# A Helical Minibinder Against an S4 Domain Protein

The starting design was a 79-residue, three-helix minibinder that lay with its first helix across an RNA-binding S4 domain protein from Pseudomonadota.

Target sequence: MTASDEQRLDKWLWHARFVKSRSLAAKLIEEGCIRVNRQRVVKAATCIKCGDVLTASLFGDVRVIEIRGIGERRGPPDEAAALYCERLGSPPSTSRNGEGGESDA

Starting binder sequence: GPEEEPPLNSPEGIRYFIRAERKAALFKRLARRARRRGFRREVRRLERRFRRAKRLARRGMVRRALREIERLIREVMAL

Computed backbone of the complex, before any changes:
Amino acid sequence: MTASDEQRLDKWLWHARFVKSRSLAAKLIEEGCIRVNRQRVVKAATCIKCGDVLTASLFGDVRVIEIRGIGERRGPPDEAAALYCERLGSPPSTSRNGEGGESDA
Amino acid sequence: GPEEEPPLNSPEGIRYFIRAERKAALFKRLARRARRRGFRREVRRLERRFRRAKRLARRGMVRRALREIERLIREVMAL
Repeated sequence: MTASDEQRLDKWLWHARFVKSRSLAAKLIEEGCIRVNRQRVVKAATCIKCGDVLTASLFGDVRVIEIRGIGERRGPPDEAAALYCERLGSPPSTSRNGEGGESDA
Repeated sequence: GPEEEPPLNSPEGIRYFIRAERKAALFKRLARRARRRGFRREVRRLERRFRRAKRLARRGMVRRALREIERLIREVMAL
């Protein structure tokens, strides 16, 4: 028996607590805010798997994350954080001037 | 006002959040242009207010965040 090793991107974003609702995840994908392995995706049902790299651009902040797990639920923050590993996600060509710091909220 | 913030799991809340994101992207482009035109001090002040607006949006205060970002757009365009 084979278990699925893929999951819909909108569901994954919600499980990983990247967004507060699955509907918001779907809309962000449809608006072109997410790239999977450098390719912009607009279908919320796009499937992803462990090892895929997501690039999310939201409010001018760029995050690059590697998918490390497929969750079965939207669990507590510690469980959600284990689903990915954040890479050095920056817009290096535009941020290298040292202009203004960004703080995470 | 802020007491009437739609929930983020509602269609209305989602629409406000997405509109705020698009306006935020516009502000960032305009701010970069204004910075290149020499308005570094002015842009720095606007960017501090923009960070607060982003925090409001992340907390679900999407109507308030949108209004703040629209004001920031008008101010940066006036430079």

Binder residues I14, F17 and I18 covered a target helix bearing L24, K27 and L28, and binder R22 formed a salt bridge with target E31. Nearby, target F59 projected from a loop among binder F17, A20, E21, A24, K54 and A57. All structures and binding outcomes were computed, and none was measured experimentally. Each candidate was compared with its parent, the best design up to that point.

## The rim and the hydrophobic face

The first candidate, R22K, looked like a wash in the predictions. Lysine kept the salt bridge to target E31 and, in a shifted pose, also hydrogen-bonded to its backbone. Either positive side chain apparently served, and the parent was retained.

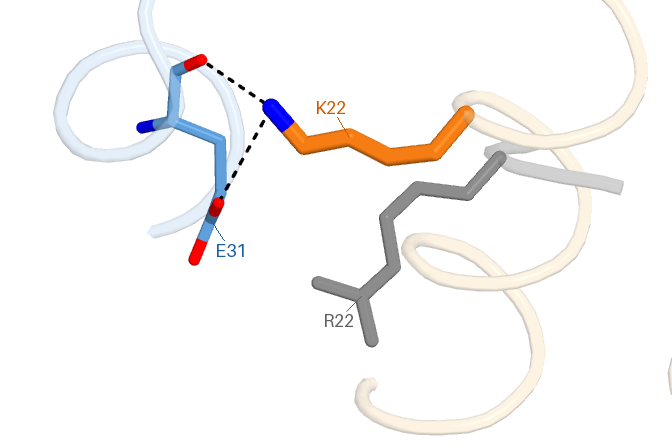
R22K beside target E31, with the old side chain gray, the new one orange and the target residue blue. The close-ups each come from a single predicted structure, whose polar contacts are dashed; the text follows the consensus of the predictions, so the two can differ.

The binder with L8F was a weaker predicted hit than the parent. The loop leucine had grazed target K20 and S21, whereas the variant could not be placed reliably. An aromatic ring may have fitted this edge poorly.

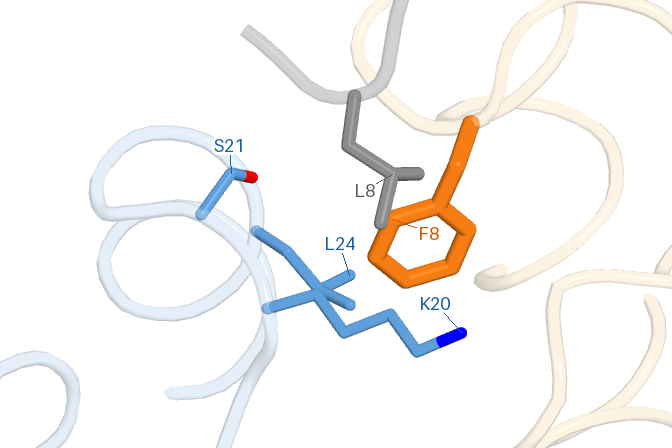
L8F with target K20, S21 and L24.

Given I69V, the candidate was expected to fall short of the parent. The third-helix isoleucine had only brushed target F59, yet shortening it left the binding mode uncertain. The lost methyl group may have supported the binder's own packing.

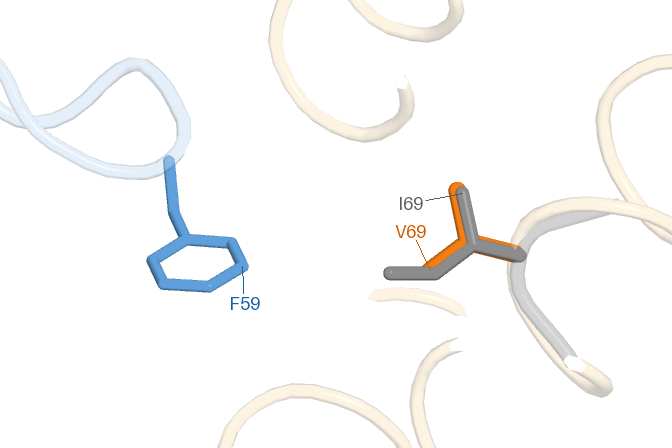
I69V near target F59, with the variant laid onto the parent's pose.

The pair N9Y and K28Q looked like a step backward in the predictions. Binder N9 had lightly touched target S21, and binder K28 had rested against target G60. No dependable arrangement emerged, and the effects of the substitutions could not be separated.

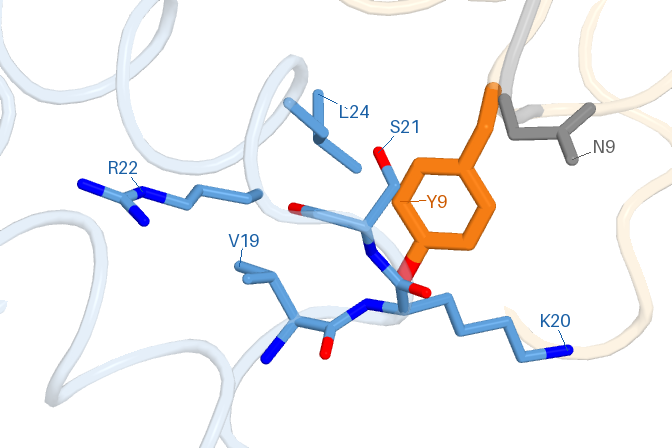
N9Y superimposed on the parent's pose, near target K20, S21 and L24.

The binder carrying I14W was modelled as weaker than the parent. Isoleucine had fitted against target S23, L24 and K27, while the variant had no well-defined placement. The indole was probably too bulky for this helical surface.

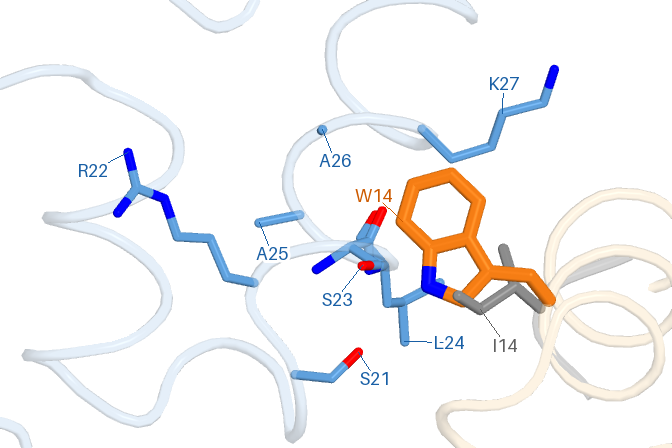
I14W superimposed on the parent's pose, beside target S23, L24 and K27.

Given R51A, the candidate was expected to roughly equal the parent. Neither side chain made a persistent target contact from this second-helix position, which plausibly explained the indifference. The starting design remained the parent.

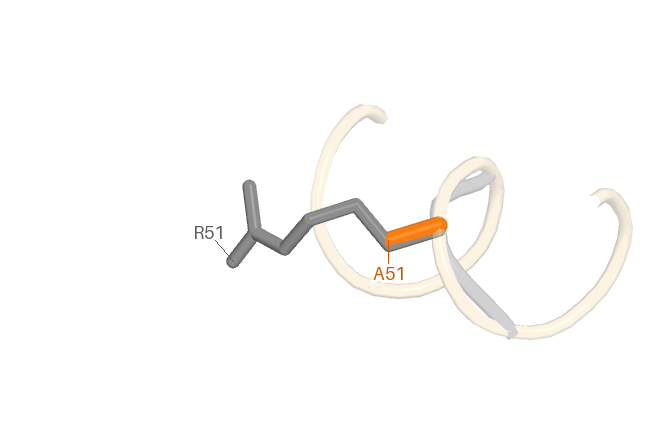
R51A, with the old binder laid onto the new pose and no target residue close enough to draw.

## The first helix and the target loop

A24G looked like a large improvement in predicted binding. Alanine had pressed against target F59, whereas glycine scarcely reached it. The pose shifted, and binder L8 gained packing against target K20 and a backbone hydrogen bond to target S21. Glycine usually costs helix stability, but removing the methyl group apparently let the binder settle better. This candidate became the parent.

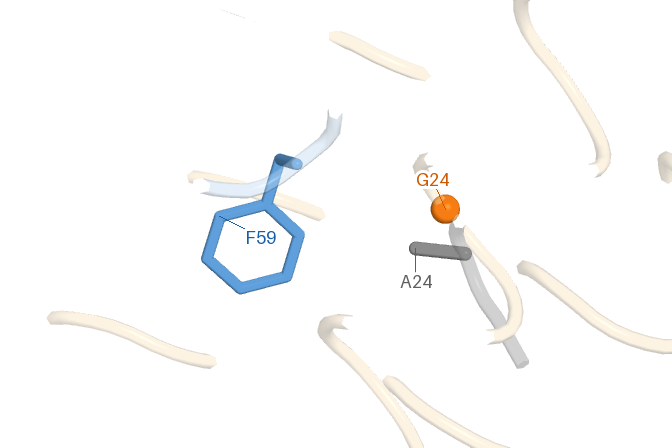
A24G beside target F59.

The binder with G24F and F39Y was a far weaker predicted hit than the parent. Binder G24 had skimmed target F59, loop residue F39 had lacked a lasting target contact, and the variant's placement was uncertain. Crowding at position 24 was a plausible cause, although F39Y could have contributed.

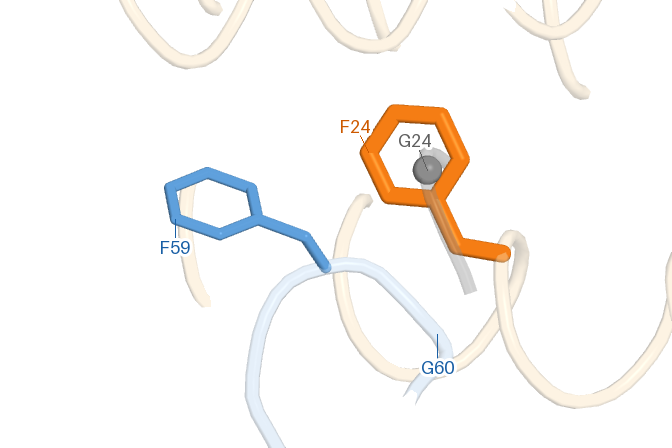
G24F with target F59 and G60.

Given E21Q and R59A, the candidate was expected to surpass the parent. Glutamine kept the hydrogen bond to the backbone of target F59 but lost packing against target L58, while alanine, like arginine, only grazed target K20. Binder R58 gained a backbone hydrogen bond to target K20 and binder I69 closed against target F59, although the bond from binder L8 to target S21 disappeared. Neither substitution could be credited alone, and both were carried forward.

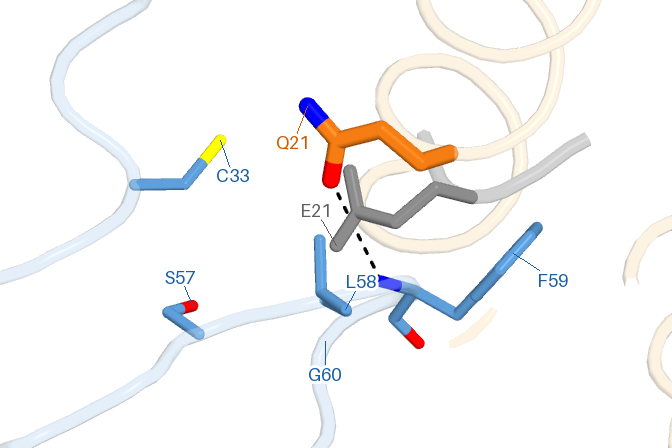
E21Q with target C33 and S57 through G60.

Together, L8W and Q21T looked like a large step backward in the predictions. Tryptophan lay against target K20 and S21, where leucine had met K20 and L24. Threonine preserved the hydrogen bond to target F59 and added contact with target L58. Lost packing against target L24 or threonine's low helix propensity might have mattered, but the contacts did not settle the cause.

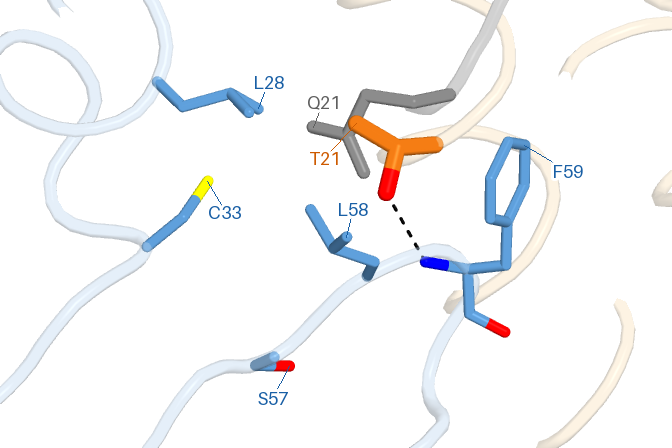
Q21T with target L28, C33, S57, L58 and F59.

The binder bearing A25Y was computed to be far weaker than the parent. Both side chains made only glancing contact with target F59 and G60. Hydrogen bonds even appeared from the binder L8 backbone to target S21 and from binder Q21 to the target S57 backbone, so the contacts left the loss unexplained.

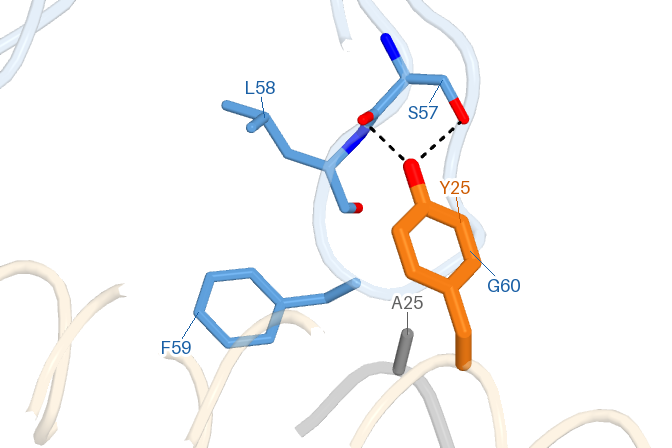
A25Y beside target S57 through G60.

## Around the target's helical glutamate

Given I18W, the candidate was expected to fall far short of the parent. Tryptophan kept isoleucine's contacts with target K27, L28 and E31 and also reached C33. Binder L8 gained its bond to target S21 and binder F50 met target F59, but binder R22 lost its salt bridge to target E31, and binder R58 its bond to target K20. The large ring seemed to fit only at the expense of these polar interactions.

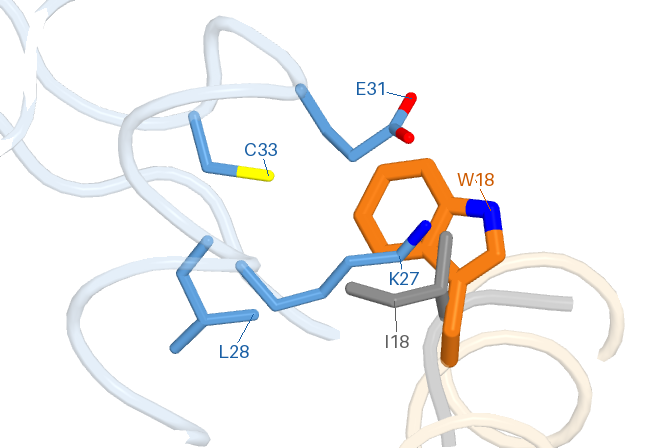
I18W against target K27, L28, E31 and C33.

The combination of R22H and I69V looked like a large setback in modelled binding. The original residues had supplied the salt bridge to target E31 and packing against target F59, and the variant could not be positioned with confidence. Histidine, mostly neutral, was probably a poor partner for glutamate, but I69V had already been unfavorable alone in the starting design.

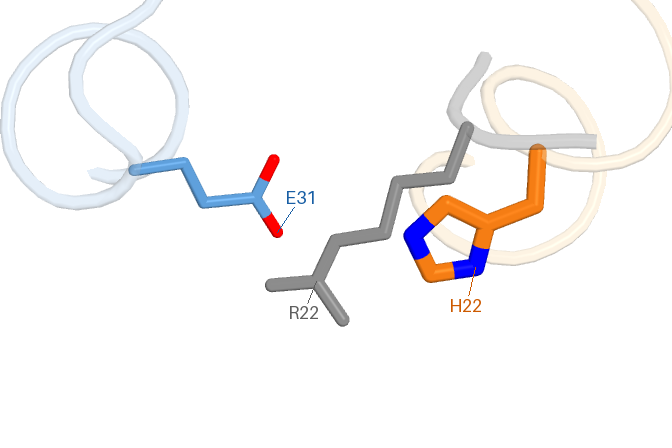
R22H beside target E31.

## The second and third helices

The binder with R58F was a stronger predicted hit than the parent. Arginine had contributed a backbone hydrogen bond to target K20, whereas phenylalanine lay against target L58 and F59. Binder A59 took over the bond to K20, binder F50 met target F59, and binder L8 regained its bond to target S21. The ring probably helped bury the target's hydrophobic patch, and this candidate became the parent.

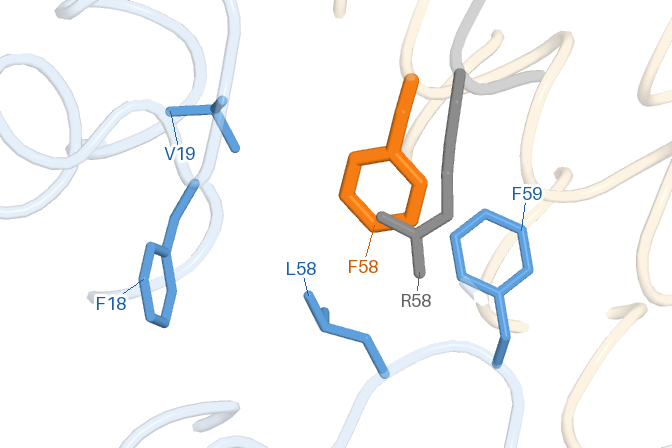
R58F among target F18, V19, L58 and F59.

Given I69L, the candidate was expected to bind about as well as the parent, and it was not adopted. Leucine preserved the contact with target F59. Considered alongside I69V, this suggested that side-chain volume mattered more here than branching.

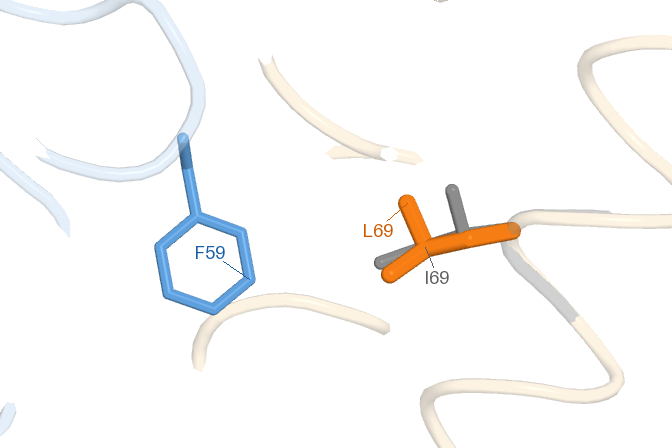
I69L near target F59, with the old binder laid onto the new pose.

## The target helix and the periphery

I14T looked like a step backward in the predictions. Threonine kept contact with target K27 but gave up S23 and L24, and binder L8 lost its hydrogen bond to target S21. Since tryptophan had also fared worse, the site appeared to prefer a medium-sized hydrophobic residue.

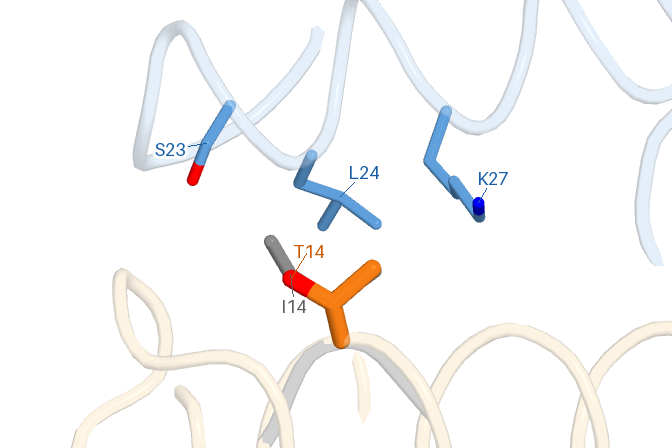
I14T with target S23, L24 and K27, the old binder laid onto the new pose.

The binder with I18V was predicted to be comparable to the parent. Valine still touched target E31 but no longer K27 or L28, suggesting that those contacts contributed little from this position. The parent kept its isoleucine.

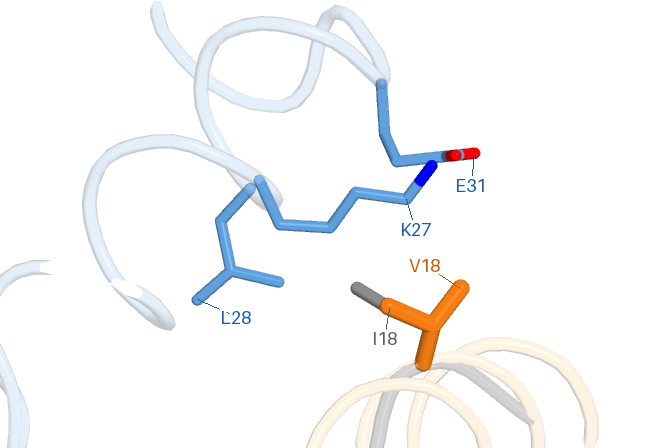
I18V with target K27, L28 and E31, the old binder laid onto the new pose.

Given I18V together with R51Y, the candidate was expected to roughly match the parent. Valine again retained only target E31, while position 51 traded a salt bridge with target E102 for contact with target E99. That bridge seemed dispensable, and neither substitution was kept.

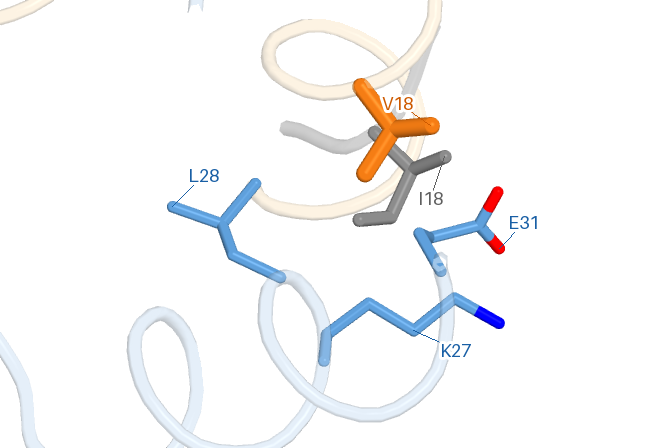
I18V beside target K27, L28 and E31.

## What the target asked of a binder

The best design overall carried E21Q, A24G, R58F and R59A. It was predicted to bind far better than the starting design, with a confidently modelled interface.

Final binder sequence: GPEEEPPLNSPEGIRYFIRAQRKGALFKRLARRARRRGFRREVRRLERRFRRAKRLAFAGMVRRALREIERLIREVMAL

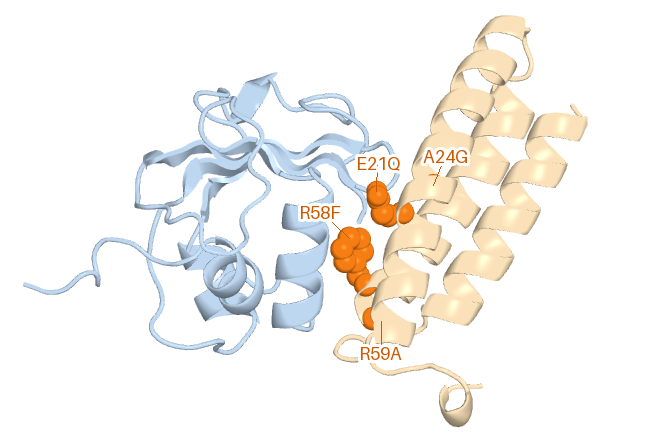
The final complex, with the target pale blue, the binder pale orange and side chains that differ from the start as orange spheres.

The predictions favored a binder that enclosed target F59, here using F17, F50, A57, F58, I69 and K54. They preferred phenylalanine to arginine at binder position 58, isoleucine or leucine at 69, and glycine at 24. Binder Q21, introduced alongside A59, hydrogen-bonded to the target loop's backbone, while binder K28 and K54 paired with target D61.

Along the target helix, the predictions favored isoleucine at binder position 14, isoleucine or valine at 18, and a positive residue at 22 facing target E31. Binder L8 and A59 held the rim through backbone hydrogen bonds to target S21 and K20, whereas position 51 tolerated change.

The predictions argued against large aromatic residues at binder positions 8, 14, 18, 25 and probably 24, as well as threonine at 14 and valine at 69. Added contacts alone were a poor guide, since some candidates gained them and were still predicted to bind far worse.